# Binding a strand edge on dUTP diphosphatase

An exposed strand edge poses a mixed chemical problem. Its backbone offers hydrogen bonds with strict geometry, while the greasy and charged side chains nearby call for quite different partners. Here that edge belonged to dUTP diphosphatase from Pseudomonadota, and the binder was a 76-residue miniprotein.

Target sequence: MDLRALLDAPLTLEPGQCELVRTGLAIHIGDPNLAGLILPRSGLGHKHGIVLGNLVGLIDSDYQGELMISTWNRGNTTFVLEPFERLAQYVLVPVVQAELQVVESFETSLRGEGGFGSSGRH

Starting binder: RESKIRGVRLDLIYPEDGSNGGHPKEIIVTIFYLAAEADEEDREELDALILSLKRAAVRNLSPRDRAAFTIRIVLQ

In silico complex, binder last:
Amino acid sequence: MDLRALLDAPLTLEPGQCELVRTGLAIHIGDPNLAGLILPRSGLGHKHGIVLGNLVGLIDSDYQGELMISTWNRGNTTFVLEPFERLAQYVLVPVVQAELQVVESFETSLRGEGGFGSSGRH
Amino acid sequence: RESKIRGVRLDLIYPEDGSNGGHPKEIIVTIFYLAAEADEEDREELDALILSLKRAAVRNLSPRDRAAFTIRIVLQ
Repeated sequence: MDLRALLDAPLTLEPGQCELVRTGLAIHIGDPNLAGLILPRSGLGHKHGIVLGNLVGLIDSDYQGELMISTWNRGNTTFVLEPFERLAQYVLVPVVQAELQVVESFETSLRGEGGFGSSGRH
Repeated sequence: RESKIRGVRLDLIYPEDGSNGGHPKEIIVTIFYLAAEADEEDREELDALILSLKRAAVRNLSPRDRAAFTIRIVLQ
């Protein structure tokens, strides 16, 4: 899904300038097995040097606030962002929450990883 | 064909103490959206609604009220 700029007038970005651009949009995922990614658009990045100041945005399933786009002109030419222009893309991705177990050693694998006696640490 | 847009709700939230000169502190349009099995046409329908709401906000809201404006999508 595309994220569009919420602007009332064109925004000029000089080389090296980074601005926080509103989308006016909040997406509540609600499912802890999902997360949102905010990604740059390849055309803007390749042709105009327009990327995200944070490179990739990871959005937790609990986040309910407005999606803000840190917009960075890493190019060498002035860029003008028009109102409602597609600025970034938003995708849902499955995520896995890690559960950590503190152990003294790893078990020997029958698949031959480490073999007998090579992985045991107590 | 049924729309994946399940509901739309407007909420105006005012400060409890009556501050802010009679302006709301939040203007929220909530879209309840069935994301399961949504195809490209469903996503285009959602994008069109969002775009129309953004255009309306820029056209009709003062800068103060627009700063308080958010479209909230609740996935179902």

Every structure and binding outcome here came from computation, not from experiment.

In the starting model, the binder's third strand paired with the target backbone at Gly24, Ala26 and His28, while its first helix lay against target Arg4, Leu6, Leu25 and Phe84. Each trial altered the working design, meaning the best so far, and was compared with it.

## The first helix and the pairing strand

Trial 1 made p.Leu46Ile + p.Asp47Gln in the first helix, where Leu46 grazed target Met1 and Asp47 formed a salt bridge with target Arg4. The pair was predicted to weaken binding greatly, and the binder could not be reliably placed. Losing the charge facing Arg4 may have mattered, but the two effects could not be separated.

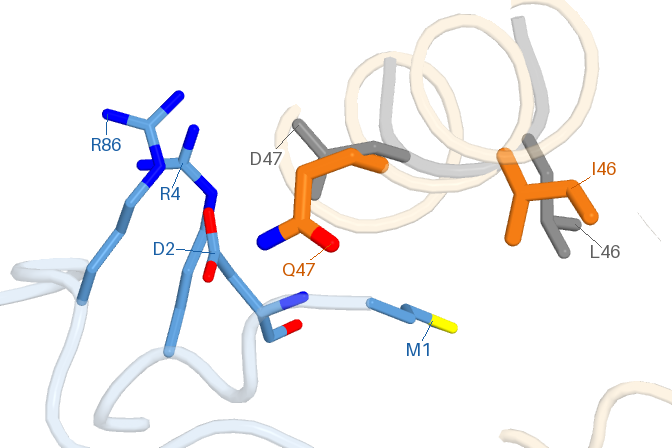
The p.Leu46Ile + p.Asp47Gln variant is laid onto the earlier pose near target Met1, Asp2, Arg4 and Arg86, with old side chains gray, new ones orange and target residues blue. Dashes in these pictures mark polar contacts in a single prediction; some don't hold up in repeat predictions, and the text doesn't count them.

Trial 2, p.Phe69Asn, replaced a third-strand residue whose backbone hydrogen-bonded to target Arg22. It came out far behind in the prediction, with no dependable binding position. Asparagine can make the same backbone bond, so the lost ring may have been supporting the strand.

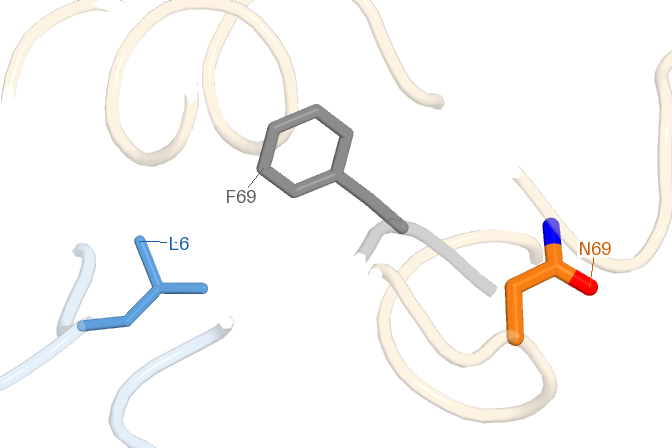
The p.Phe69Asn variant is overlaid on the earlier pose beside target Leu6.

Trial 3 combined p.Asp47Glu + p.Ile73His. Asp47 paired with target Arg4, while Ile73 rested on target Leu25 and Ile27 and made backbone bonds to Ala26 and His28. The predicted effect was strongly negative, and no convincing complex emerged. A polar ring may suit that greasy patch poorly, though the longer acid could also have contributed.

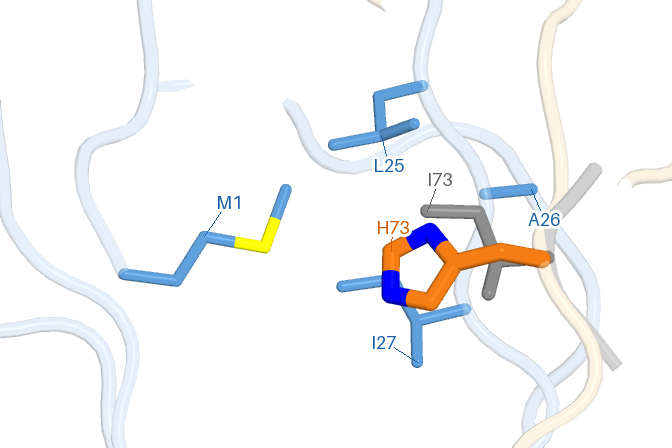
The p.Ile73His change is superimposed on the earlier pose near target Leu25, Ala26 and Ile27.

Trial 4 was p.Lys54His + p.Leu75Glu. Helix residue Lys54 hydrogen-bonded to the target backbone at Arg4 and Thr23 and leaned on Leu6 and Phe84. Strand residue Leu75 touched target Ile27 and Leu92 and paired with the His28 backbone. The variant was expected to be a much weaker binder. His54 kept all but the Arg4 bond, whereas Glu75 held no lasting contact, suggesting that a charge fitted badly on the hydrophobic surface. Neither change was tested alone.

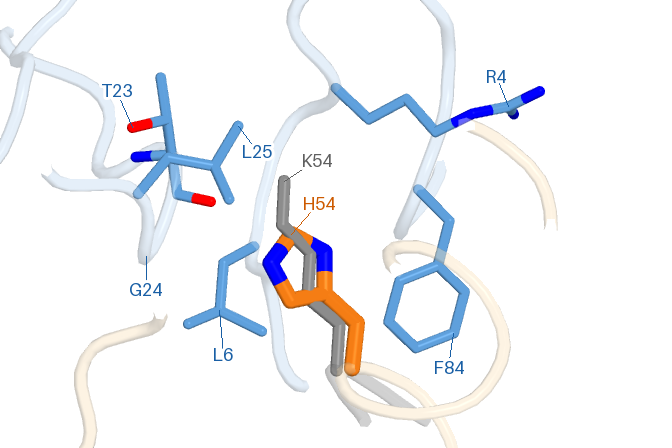
The p.Lys54His change appears among target Arg4, Leu6, Thr23 and Phe84.

In trial 5, p.Leu51Tyr altered a helix residue lying against target Arg4 and Phe84. It came out about level in the prediction and was not kept. Tyrosine touched the same partners, so there seemed to be room for a ring but little to gain from one.

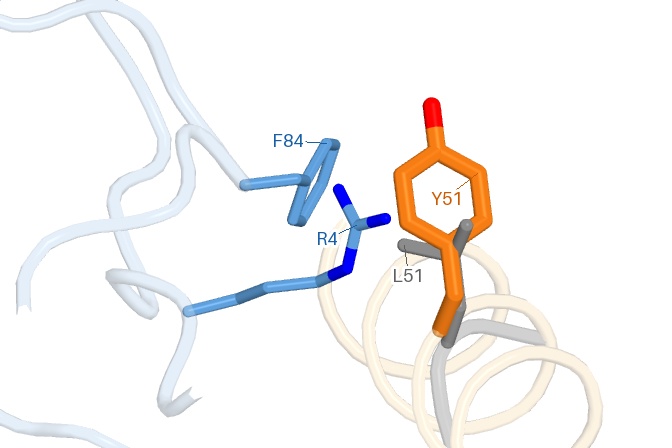
The p.Leu51Tyr change is shown with target Arg4 and Phe84.

## The second helix and the strand edge

Trial 6 made p.Ala67Ser + p.Ile73Val. Ala67, in the second helix, only brushed target Arg22, while Ile73 covered target Leu25 and Ile27. Together the changes were predicted to weaken binding sharply, leaving the binder's placement uncertain. Valine may have been too short to fill the patch, although serine's share was unknown.

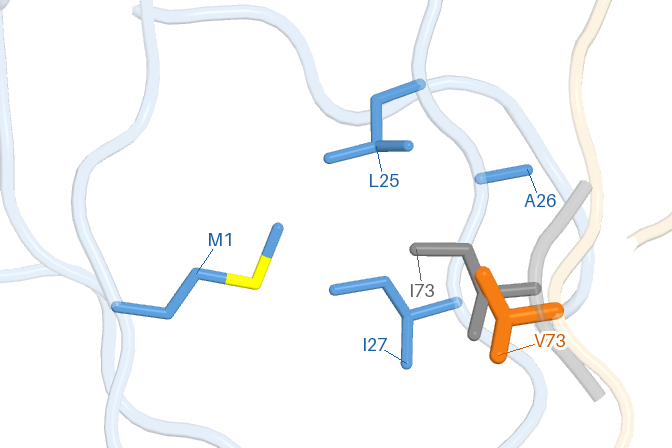
The p.Ile73Val change is laid onto the earlier pose near target Leu25, Ala26 and Ile27.

Trial 7, p.Phe69Leu, returned to the residue whose backbone bonded to target Arg22. The predicted effect was heavily negative, with no trustworthy arrangement of the complex. Since leucine and asparagine both fared poorly, phenylalanine's size or flat shape probably mattered beyond its greasiness.

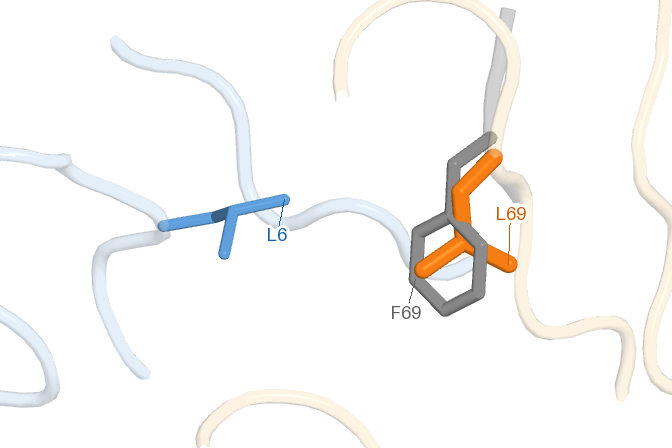
The p.Phe69Leu change is drawn beside target Leu6.

Trial 8 joined p.Leu51Met + p.Ile71Leu. Leu51 touched target Arg4 and Phe84, and strand residue Ile71 sat on target Leu25 with backbone bonds to Gly24 and Ala26. The variant came out far behind in the prediction. Both new residues kept those contacts, while binder Arg72 gained contact with target Ala26 and binder Val58 lost target Asp8. These small shifts did not explain so large a drop.

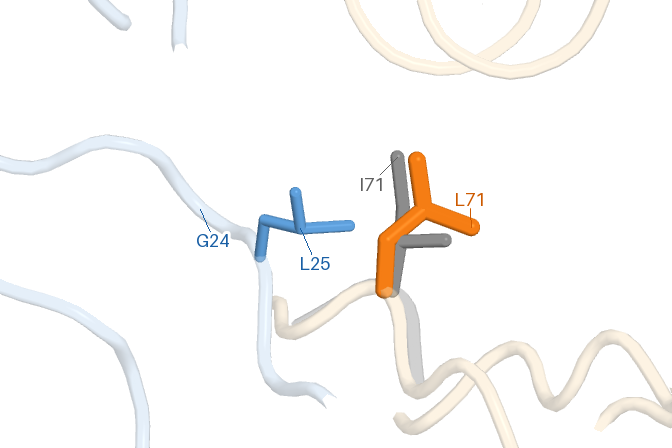
The p.Ile71Leu change appears with target Gly24 and Leu25.

Trial 9 introduced p.Arg66Leu + p.Thr70Arg. Arg66, in the second helix, lay against target Asp8 in a salt bridge and bonded through its backbone to target Arg22. Strand residue Thr70 skimmed target Gly24, Leu25, Ala26 and Glu66. The variant was expected to be a stronger binder and became the working design. Leu66 kept the backbone bond and met target Leu6. Arg70 formed a salt bridge with target Glu66 despite sitting near the like-charged Arg22, and binder Arg72 lost its hydrogen bond to target Gln64. The new hydrophobic contact, the new charge pair or both may have outweighed the losses.

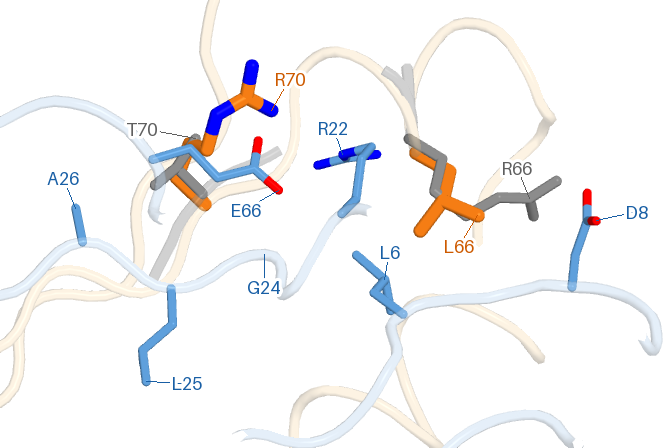
The p.Arg66Leu + p.Thr70Arg changes are shown near target Leu6, Asp8, Arg22 and Glu66.

Trial 10 applied p.Ile71Met + p.Arg72Asp to this new working design. Ile71 still paired with the target strand and touched Leu25, while Arg72 hardly reached target Ala26 and Gln64. The predicted effect was severely negative, and no reliable complex was found. Both changes reduce a sequence's preference for forming a strand. Replacing Ile71 had also accompanied a large drop in trial 8, hinting that its branched shape mattered, though neither trial isolated it.

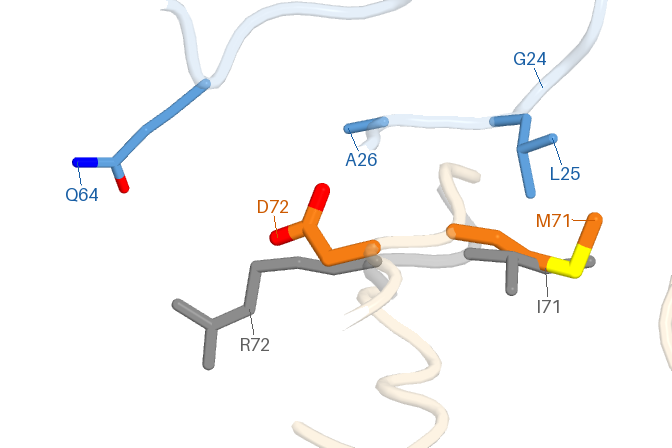
The p.Ile71Met + p.Arg72Asp variant is overlaid on the earlier pose near target Gly24, Leu25, Ala26 and Gln64.

Trial 11, p.Val74Gln + p.Leu75Val, altered the strand's end. Val74 lightly touched target His28, and Leu75 paired with that residue's backbone while nestling against target Ile27, Ile29 and Leu92. The pair was predicted to weaken binding substantially, with the binder's position unresolved. Valine may have lacked leucine's reach, but glutamine could also have unsettled the strand.

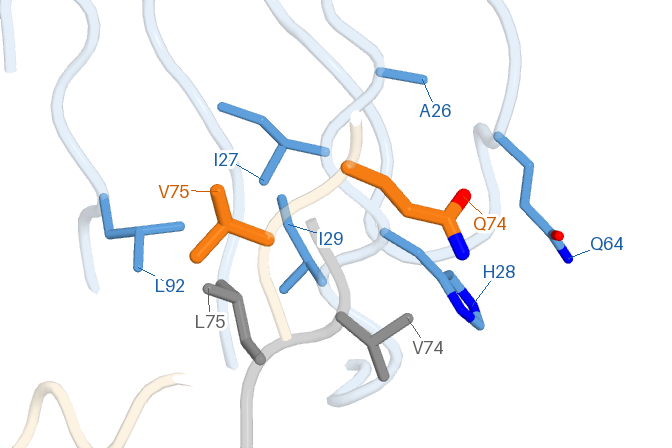
The p.Val74Gln + p.Leu75Val variant is superimposed on the earlier pose near target Ile27, His28, Ile29 and Leu92.

## The helix face and its surroundings

Trial 12 made p.Lys54Met, replacing the lysine that bonded to the target backbone at Arg4 and Thr23 and lay across Leu6 and Phe84. It came out ahead in the prediction and was carried into the working design. Met54 gave up the hydrogen bonds and fitted against target Arg4, Leu6 and Phe84. Binder Asp47 gained a salt bridge with target Arg86, while binder Ile73 lost contact with target Leu25. A flexible, uncharged chain plausibly suited these greasy neighbors and avoided the cost of partly burying a charge.

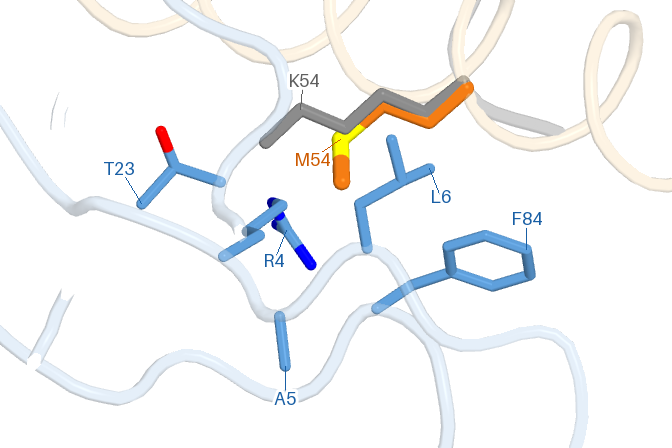
The p.Lys54Met change is drawn among target Arg4, Leu6, Thr23 and Phe84.

In trial 13, p.Leu49Ala shortened a first-helix residue with no persistent target contact. The predicted effect was roughly neutral, so leucine stayed. Alanine made no lasting contact either, and although binder Ile73 regained target Leu25, that apparently counted for little.

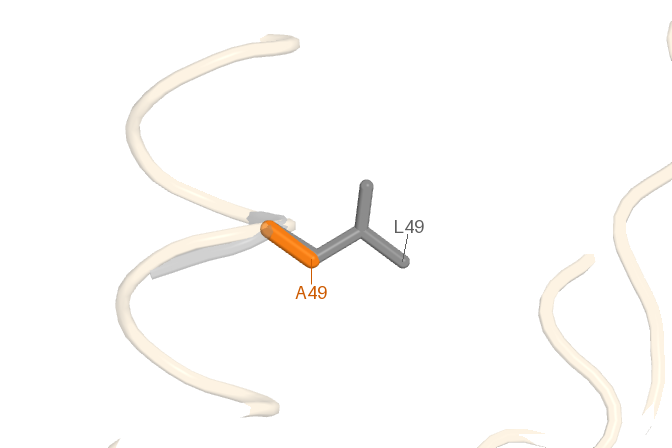
The p.Leu49Ala change is shown with no target residue near enough to draw.

Trial 14, p.Ile73Tyr, changed the strand residue touching target Ile27 and pairing with Ala26 and His28. The variant was expected to be a weaker binder. Tyrosine kept all these contacts, so they offered no explanation. Together with the histidine and valine variants, this suggested a preference for isoleucine's particular size and shape.

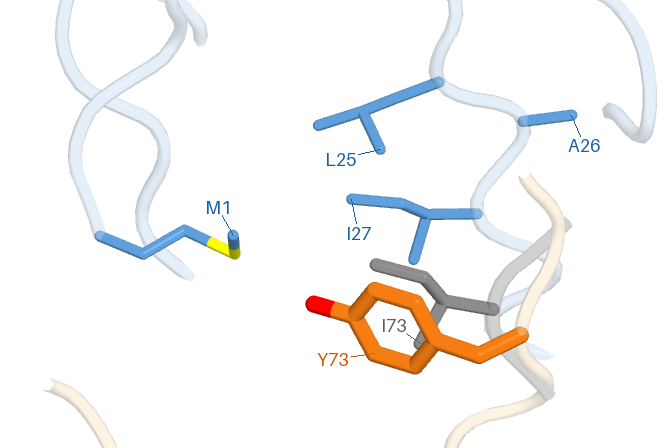
The p.Ile73Tyr change appears beside target Met1, Leu25, Ala26 and Ile27.

Trial 15 made p.Asp47Thr, where the aspartate now bridged target Arg4 and Arg86. This change was predicted to weaken binding. Threonine held no stable target contact, which pointed to the value of a negative charge facing those arginines.

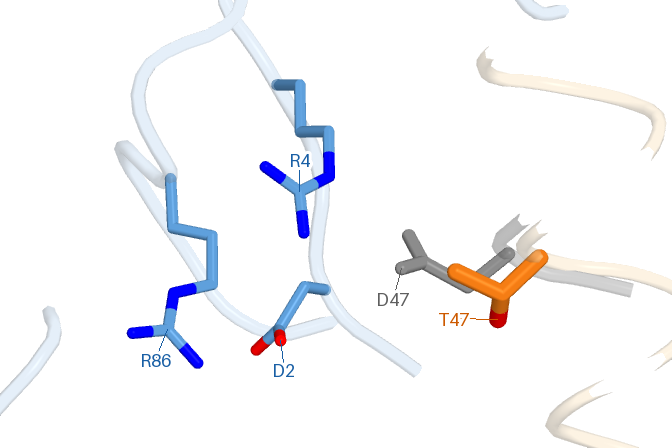
The p.Asp47Thr change is shown near target Asp2, Arg4 and Arg86.

Trial 16, p.Leu46Ser, replaced the neighboring leucine, which by now rested on target Met1. It came out behind in the prediction. Serine lost that contact, probably because it was too small and polar to cover the methionine.

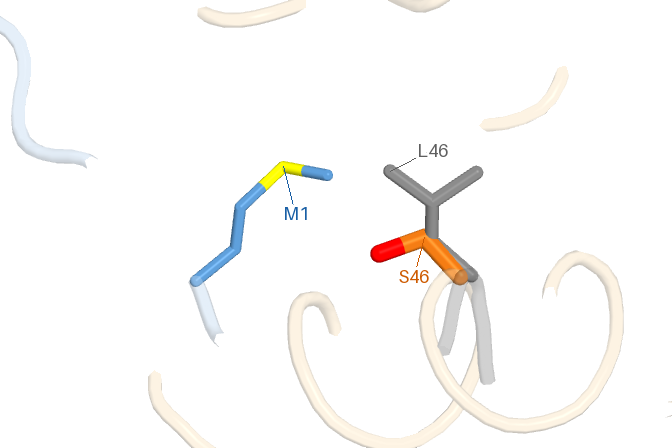
The p.Leu46Ser change is drawn beside target Met1.

Trial 17 made p.Val8Ile in the binder's first strand, where valine had no sustained target contact. Predicted binding was essentially unchanged, and the change was not kept. Isoleucine also stayed off the interface, presumably leaving its extra carbon nothing to contribute there.

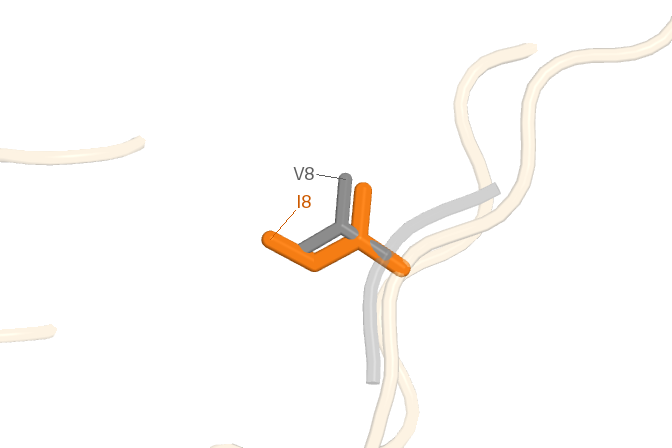
The p.Val8Ile change appears with no target residue close enough to include.

## What the target wants

The best design carried p.Lys54Met + p.Arg66Leu + p.Thr70Arg. It was expected to be a much stronger binder than the starting design, and its interface was modelled with confidence.

Final binder: RESKIRGVRLDLIYPEDGSNGGHPKEIIVTIFYLAAEADEEDREELDALILSLMRAAVRNLSPRDLAAFRIRIVLQ

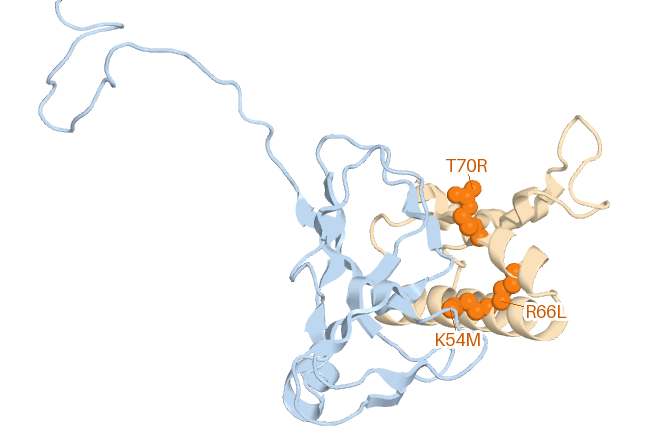
The whole final complex is shown with the target pale blue, the binder pale orange and side chains that differ from the start as orange spheres.

The predictions favored a binder strand paired with the target backbone at Gly24, Ala26 and His28, with Ile71 over target Leu25, Ile73 over Ile27, and Leu75 against Ile27, Ile29 and Leu92. They also favored keeping the aromatic binder Phe69. Binder Leu66 and Arg70 were favored as a pair, although in the final model Leu66 retained only its backbone bond to target Arg22, and Arg70 touched target Glu66 without the salt bridge.

On the binder's first helix, the predictions favored leucine at 46 against target Met1, aspartate at 47 facing target Arg4 and Arg86, and methionine over lysine at 54 beside target Leu6 and Phe84. Binder position 51 accepted leucine or tyrosine, while Ile50, Arg55 and Val58 made contacts that were never tested.

The clearest things to avoid, by these predictions, were removing the ring at binder position 69, neutralizing 47, making 46 small and polar, and putting tyrosine at 73. Replacing Ile71 and charging or shortening Leu75 also looked unfavorable, though that evidence came only from paired changes.